Q: What chemical problem does this site pose?

A: The target, a bacterial PIN family toxin from a toxin-antitoxin system, presents oily side chains interspersed with small polar groups and flanked by charges of both signs. A binder has to cover the oily parts without stranding the polar ones.

Q: The target sequence is: MKIVIDTNIWISYLLGSLLQDIDKKLILKEIKVVVSDEMLKELSEVSGRPKFKNIFTAKRIKELFSLLDSYAIVVLPSEKVDVCRDKKDNFLLEVALEGEADYLITGDEDILVLGSFHNTKIIRPKDFEAMLK

The starting minibinder is: GVPLSEEEKEELLRKLSGAENDDEAFRVAASFLYEFVLEHKHEGYTKEEWERFLKNYLKLVLKNVPIKDVEEFKERMESFKELIFEVLGF

Here is the predicted structure of the unmutated complex.
Amino acid sequence: MKIVIDTNIWISYLLGSLLQDIDKKLILKEIKVVVSDEMLKELSEVSGRPKFKNIFTAKRIKELFSLLDSYAIVVLPSEKVDVCRDKKDNFLLEVALEGEADYLITGDEDILVLGSFHNTKIIRPKDFEAMLK
Amino acid sequence: GVPLSEEEKEELLRKLSGAENDDEAFRVAASFLYEFVLEHKHEGYTKEEWERFLKNYLKLVLKNVPIKDVEEFKERMESFKELIFEVLGF
Repeated sequence: MKIVIDTNIWISYLLGSLLQDIDKKLILKEIKVVVSDEMLKELSEVSGRPKFKNIFTAKRIKELFSLLDSYAIVVLPSEKVDVCRDKKDNFLLEVALEGEADYLITGDEDILVLGSFHNTKIIRPKDFEAMLK
Repeated sequence: GVPLSEEEKEELLRKLSGAENDDEAFRVAASFLYEFVLEHKHEGYTKEEWERFLKNYLKLVLKNVPIKDVEEFKERMESFKELIFEVLGF
């Protein structure tokens, strides 16, 4: 199973409750996560801001990036997508298309209303967690 | 204004009841709030409506969890509000 996780969902993961078992699933290779360098750069920039020091722990940030470095599939999108209003939403779809992801995990209603994109199903984090149980 | 449904409120309070310290309570409240904001950010509420909601949200959390360092908790929530407003586009 290959998935793309929206950057905002990684932020929820860093806050400590959403997708708590994802690290085990990646380590055991039950799930493959697809990312791009741009997604990693965005996540690093947001999570590393000094004004958020009392929100995200340096230890948890380092653990996430070590996990992604070790287990994530990095892709470089080759096809442009223009189905959403927001360029960032279209970029997530471009990553999902390039990586041939089975699921895109997001809380964003503008993406969720699509239902699916090519062979990628678009689902909420809580629905994804329910699938893994 | 921005509505927290009774079902959402009950879920929040259930999760908060399991928090054993201020840090765990913050993580529960912040994570719940972040997911709520992602779900509702396109519904056209104003910055003032979101500010009122966040103020009431903080009151709800503090009313239902025995926070030991209330000033630090409020400070962390204020920093988190900046992230929330960035997500909302304000």

What kind of evidence is there?

A: All structures and binding effects here are model predictions, and experiments might show something different.

Q: The first variant is F26->Y + L38->R + S79->F. Binder F26 in helix 2 rests on target I55, L38 in the same helix meets target N8, and S79 in helix 4 grazes the target loop around F52. What happens?

A: Predicted affinity decreases sharply, and the model cannot place the binder reliably. A buried charge at 38 or crowding at 79 could be responsible, but the edits cannot be separated.

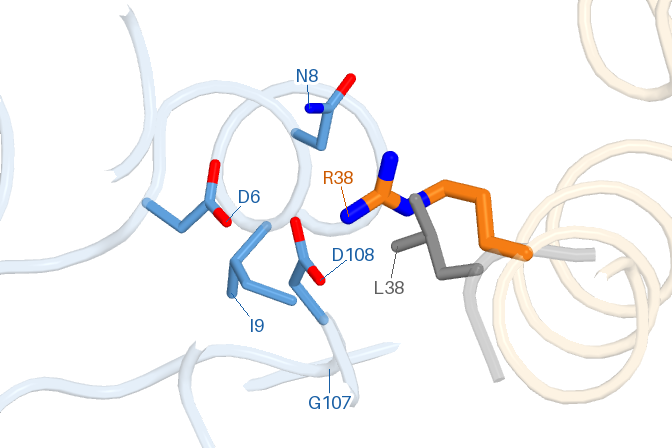
L38->R near target N8, G107 and D108, with the old side chain gray, the new one orange and target residues blue. Each close-up shows one of several predicted models, with close polar atoms joined by dashes; a bond that most other predictions lack is treated as absent in the text.

Q: What about K15->S + H42->S? Binder K15 in helix 1 sits near the like charge of target K126, and loop residue H42 hydrogen-bonds to target D108 and D110.

A: Computed binding is essentially unchanged, so the start remains the running best. S15 has no lasting contact, while S42 keeps the bond to D110. Either these positions matter little, or relieved repulsion offsets the lost bond.

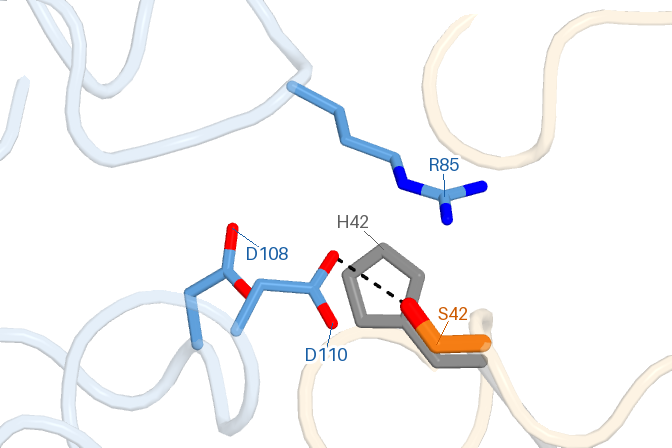
H42->S beside target D108 and D110.

Q: Next is Y34->L + E35->R + S79->D. In helix 2, Y34 hydrogen-bonds to target N8 and covers I11, S12 and L15, while E35 leans on target L18. S79 only skims the surface.

A: The calculation has no real preference, and the edits are not kept. L34 holds only target I11, R35 finds no steady partner, and D79 lies against target K51. Binder E39 gains a salt bridge to target R124, which may help offset the losses.

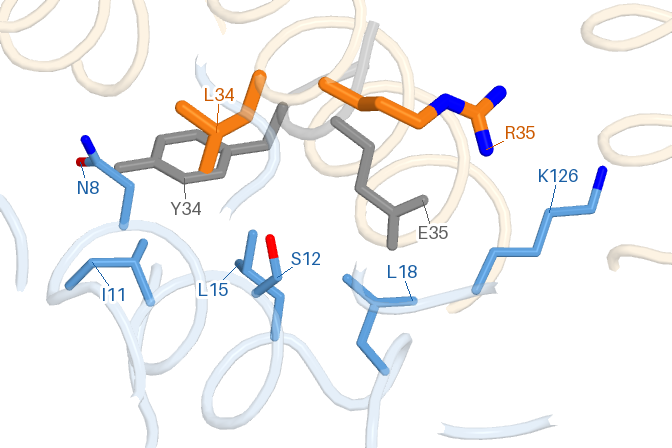
Y34->L + E35->R near target N8, I11, L15 and L18.

Q: And K41->Y + E82->W? Both old residues form salt bridges, K41 in helix 2 with target D108 and E82 in helix 4 with target K51.

A: This pair is predicted to destabilize the complex. Y41 hydrogen-bonds to D108, but W82 only brushes target K51 and F52. The rings apparently fail to replace the charge pairs.

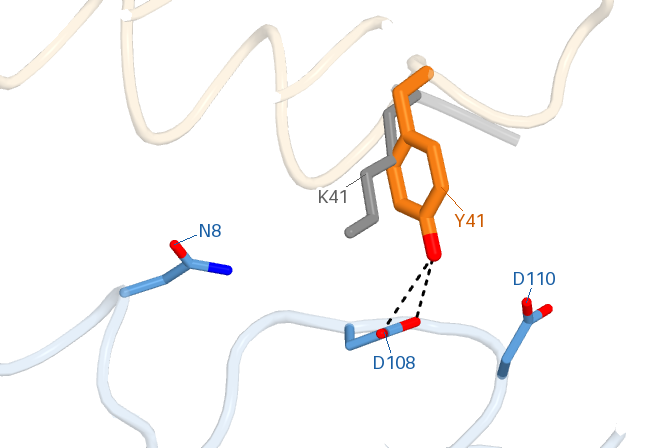
K41->Y beside target D108 and D110.

Q: How does S31->R + L38->F fare? S31 in helix 2 hydrogen-bonds to target S17, and L38 touches target N8.

A: Computed binding goes down. R31 spreads over target L15, G16 and S17 and bonds to the G16 backbone, while F38 reaches N8 and target G107. The added contacts don't explain the loss, though extra bulk may keep the helix from seating well.

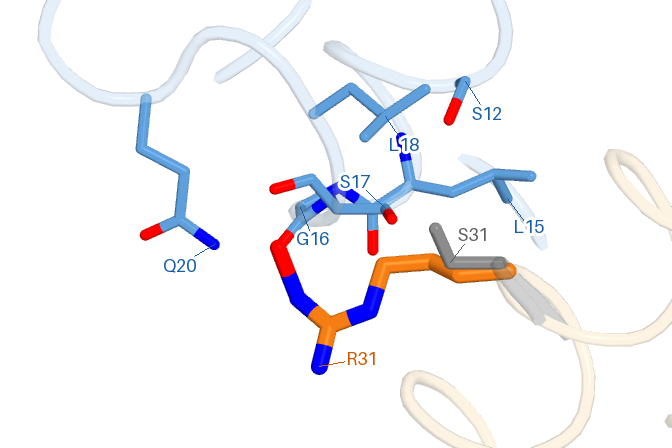
S31->R near target L15, G16 and S17.

Q: What of F26->L + R27->K, in helix 2? F26 lies on target I55 and R27 on target L15.

A: The variant is less likely to bind, by the model. Both replacements make only glancing contact, so they probably leave this oily surface less well covered.

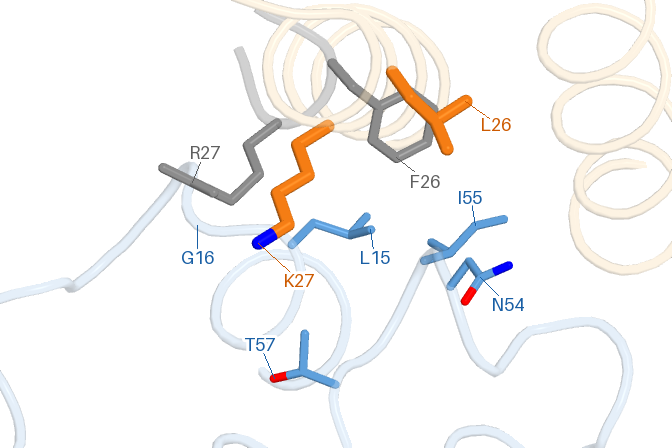
F26->L + R27->K near target L15, N54 and I55.

Q: Then comes E35->H + E39->D + R76->K. E35 touches target L18, and E39 in helix 2 is near the like charge of target E109. R76 in helix 4 hydrogen-bonds to the backbone of target N54.

A: Predicted affinity decreases. H35 leaves L18, D39 hardly engages the target, and K76 touches N54 without the hydrogen bond. Either the lost L18 contact or the lost bond could account for it.

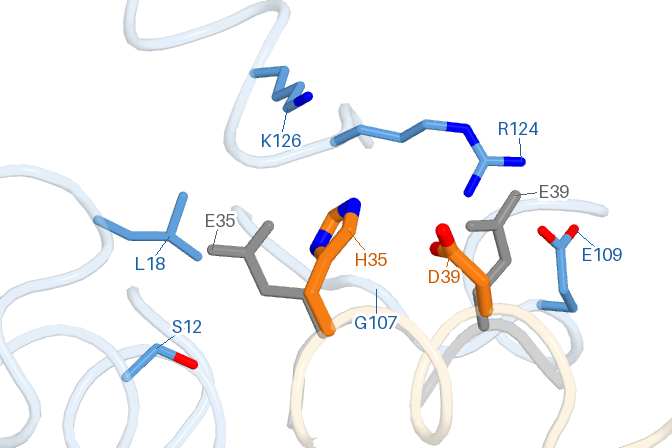
E35->H + E39->D near target L18, E109, R124 and K126.

Q: What does F26->M + F80->V + L83->A do? F26 meets target I55, while in helix 4, F80 covers target L15 and I55, and L83 rests on target F52.

A: It is strongly disfavored by the calculation, which finds no dependable binding arrangement. Shrinking these side chains together likely hollows out the hydrophobic center of the interface.

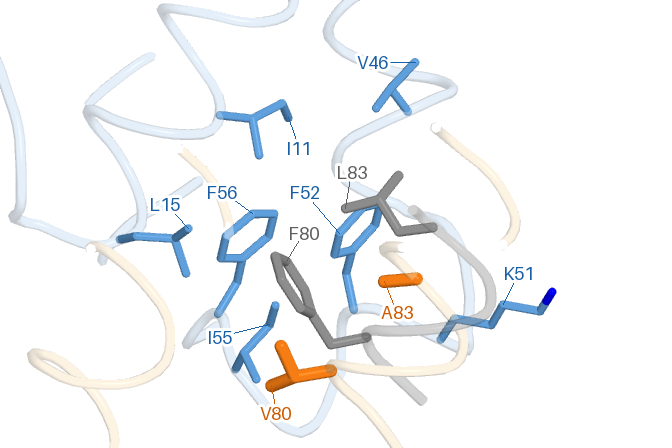
F80->V + L83->A near target L15, F52, I55 and F56.

Q: How about E35->D + K41->N? E35 leans on target L18, and K41 pairs with target D108.

A: Predicted affinity increases, and this becomes the running best, with both edits carried forward. D35 keeps L18 and adds hydrogen bonds to target S12 and S17, while N41 has no steady contact. The shorter acid seems to position its carboxylate well for the serines, although neither edit is tried alone.

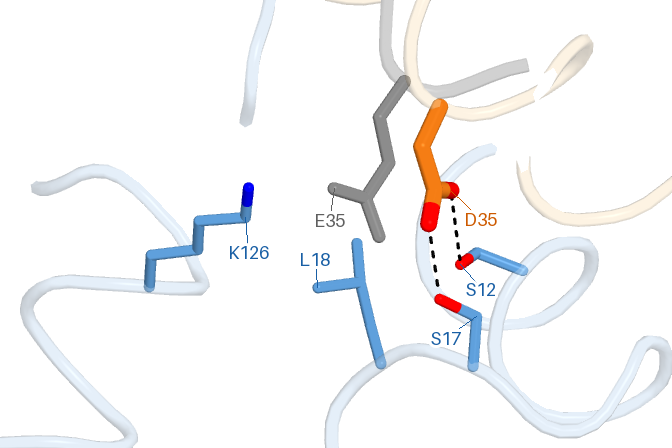
E35->D beside target S12, S17 and L18.

Q: On that background, what about D35->N + E39->M + L83->R? D35 bonds to the target serines, E39 grazes target K126, and L83 now touches target F52 and F56.

A: Computed binding goes down steeply, with no trustworthy structure of the complex. Arginine at 83 is a plausible cause, since it would put a charge against aromatic rings in place of a snug hydrocarbon.

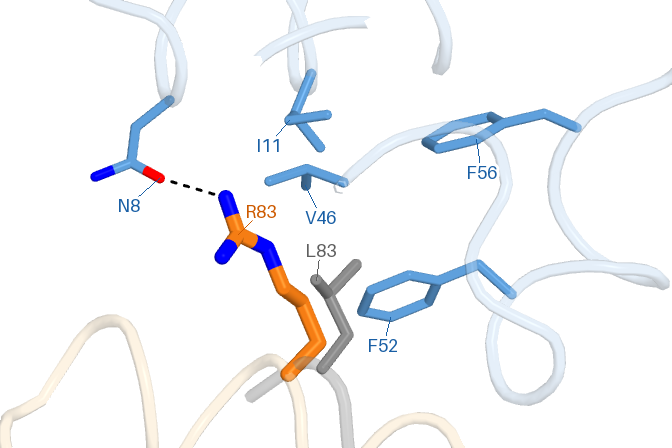
L83->R near target V46, F52 and F56.

Q: Next is L83->I + E86->Y + V87->A, all in helix 4. L83 sits on target F52 and F56, E86 forms a salt bridge with target R49, and V87 brushes target N8.

A: The calculation disfavors it. I83 keeps both rings and adds target I55, and A87 still skims N8. Y86 trades the salt bridge for hydrogen bonds to target E42 and K88 and contact with V46. Losing the charge pair may outweigh those gains.

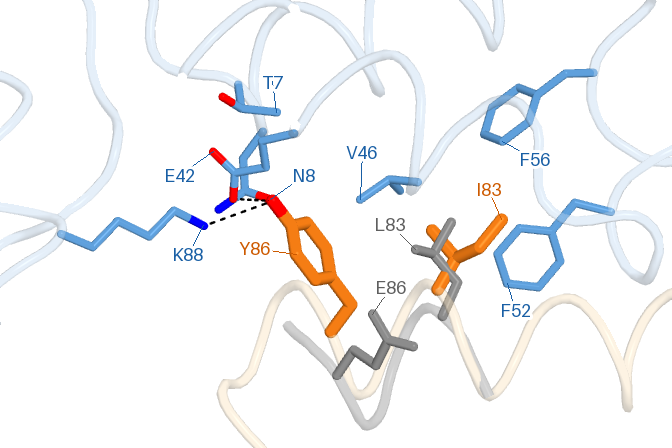
L83->I + E86->Y near target E42, V46, F52, F56 and K88.

Q: And S31->G + Y34->F + S79->T? In the running best, S31 touches target L15, Y34 bonds to target N8 and covers I11, S12 and L15, and S79 lightly meets the target's F52 loop.

A: These edits are predicted to stabilize the complex greatly, and all carry forward into a new running best. F34 keeps the same neighbors without the hydrogen bonds, T79 settles on F52, and G31 only grazes target L15 and S17. Glycine may allow a closer approach, phenylalanine avoids burying a hydroxyl, and threonine adds a methyl against the ring. Their separate shares are unknown.

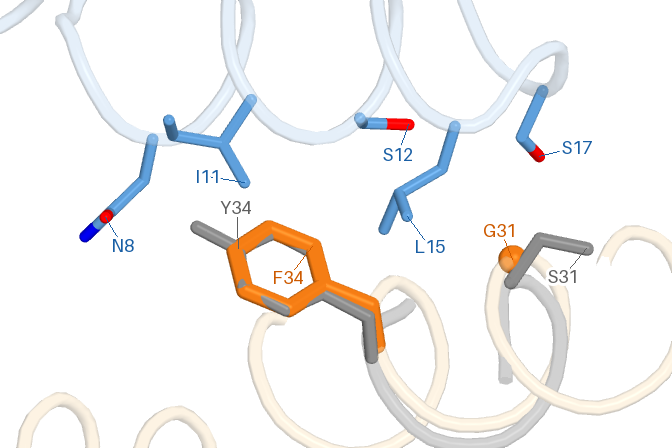
S31->G + Y34->F near target N8, I11, S12, L15 and S17.

Q: What follows from G31->Q + R76->Q? G31 sits lightly by target L15 and S17, and R76 bonds to the target's N54 backbone.

A: Predicted affinity falls a long way. Q31 hydrogen-bonds to the backbone of target L15 and G16, while Q76 loses hold of the target. The new bonds seem unable to pay for added bulk at 31 and the missing arginine.

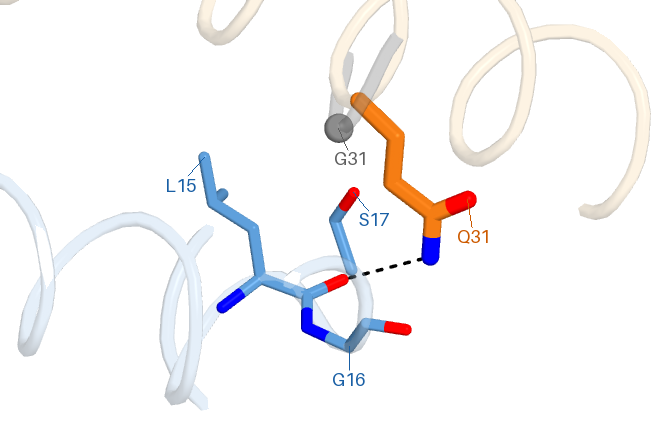
G31->Q beside target L15, G16 and S17.

Q: How does D35->F + T79->I + F80->I do? D35 bonds to target S12 and S17, T79 touches target F52, and F80 spans target L15 and I55.

A: It is much less likely to bind, by the model. F35 lies on target L18 and K126 but cannot bond to the serines. I79 adds I55, while I80 gives up L15. The lost bonds and the smaller residue at 80 are both plausible costs.

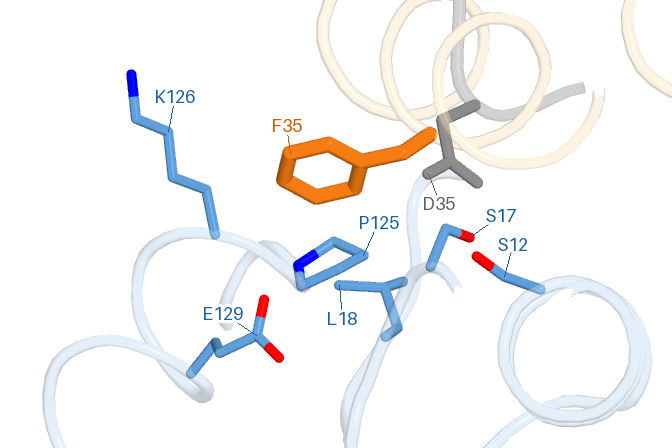
D35->F near target S12, S17, L18 and K126.

Q: What about G31->Q + E51->A? G31 skims target L15 and S17, and binder E51 in helix 3 has no steady target contact.

A: Computed binding goes down. Q31 bonds to the L15 backbone and presses on target G16 and S17, while A51 stays out of contact. This points toward glutamine fitting poorly at 31, though an effect of A51 on the binder's fold cannot be excluded.

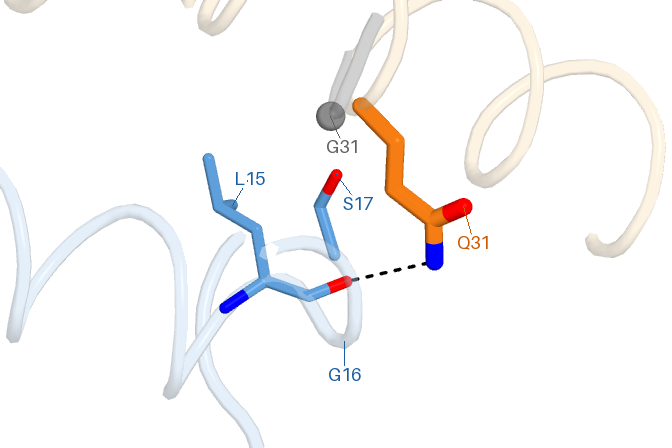
G31->Q near target L15, G16 and S17.

Q: And P3->S + G31->Q + H42->K? Loop residue P3 is off the interface, G31 grazes target L15 and S17, and H42 now rests on target E109.

A: The combination is predicted to destabilize the complex. S3 remains free, Q31 again bonds to the target backbone, and K42 forms salt bridges with target D89, D108 and D110. However, binder F34 loses target N8 and R76 loses its backbone bond, consistent with a bulkier 31 shifting the binder.

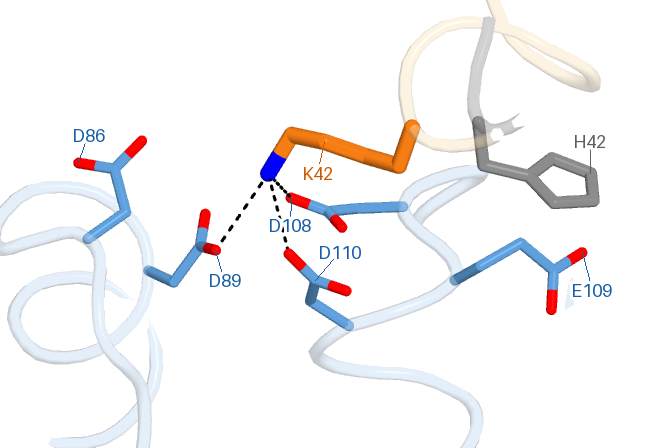
H42->K near target D89, D108, E109 and D110.

Q: What does E82->R + L83->W + E86->T give? E82 pairs with target K51, L83 contacts target F52 and F56, and E86 pairs with target R49.

A: Predicted affinity decreases drastically, and the binder's placement becomes uncertain. The acids that suit this positive loop are gone, R82 may repel K51, and tryptophan may be too large for the space at 83.

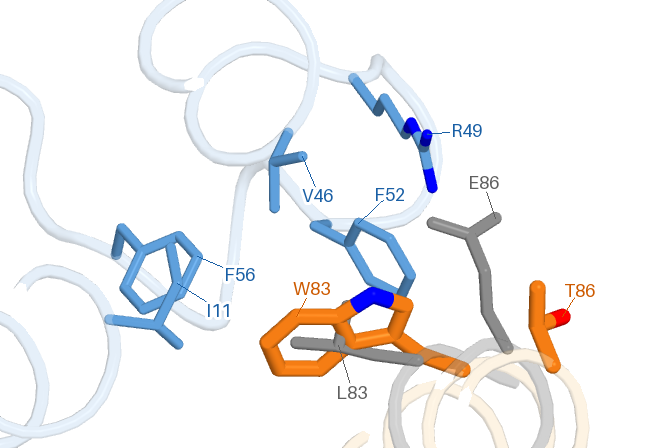
L83->W + E86->T near target R49, F52 and F56.

Q: How about D35->N + R76->K + T79->V? D35 bonds to target S12 and S17, R76 bonds to the target's N54 backbone, and T79 rests on target F52.

A: This is disfavored by the calculation. N35 keeps the serine bonds and V79 touches target K51, F52 and I55, but K76 meets N54 without bonding. That missing bond may matter, and a neutral amide may hold the serines less firmly than a carboxylate.

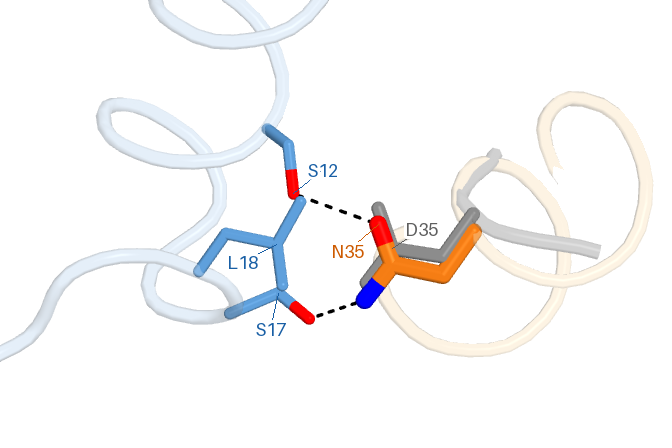
D35->N beside target S12, S17 and L18.

Q: Which design comes out best overall?

A: The one carrying S31->G + Y34->F + E35->D + K41->N + S79->T. Its predicted binding is far better than the start's, and its interface is modelled with confidence. Its sequence is: GVPLSEEEKEELLRKLSGAENDDEAFRVAAGFLFDFVLEHNHEGYTKEEWERFLKNYLKLVLKNVPIKDVEEFKERMETFKELIFEVLGF

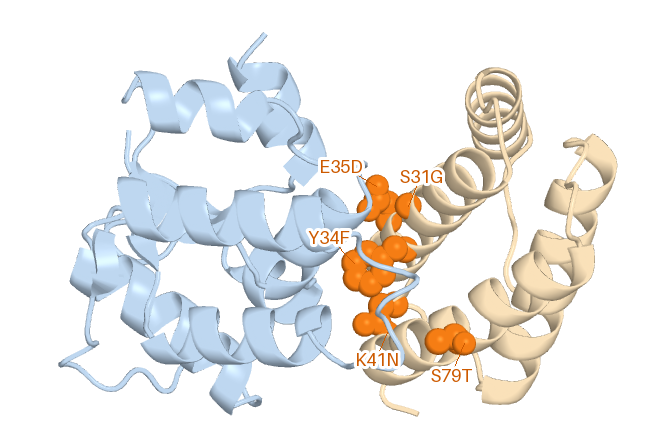
The whole final complex, with the target pale blue, the binder pale orange and side chains that differ from the start as orange spheres.

Q: What does this target want from a binder?

A: The predictions favor a hydrophobic center built on binder helices 2 and 4: F34 over target N8, I11, S12 and L15, F26 and F80 on target I55, L38 by target N8, and T79 and L83 against target F52. They favor very little bulk at binder 31 and a short acid at 35 for target S12 and S17. At the rim, they favor binder R76 for the target's N54 backbone, and acids at 82 and 86 for target K51 and R49. Binder 41 appears not to need its salt bridge.

They argue against long side chains at 31, smaller ones at 26 and 80, and tiny, charged or oversized ones at 83, as well as giving up the arginine at 76 or the acids at 82 and 86. Because the edits come in groups, these preferences are inferences, but repeatedly, extra contacts alone do not raise predicted affinity.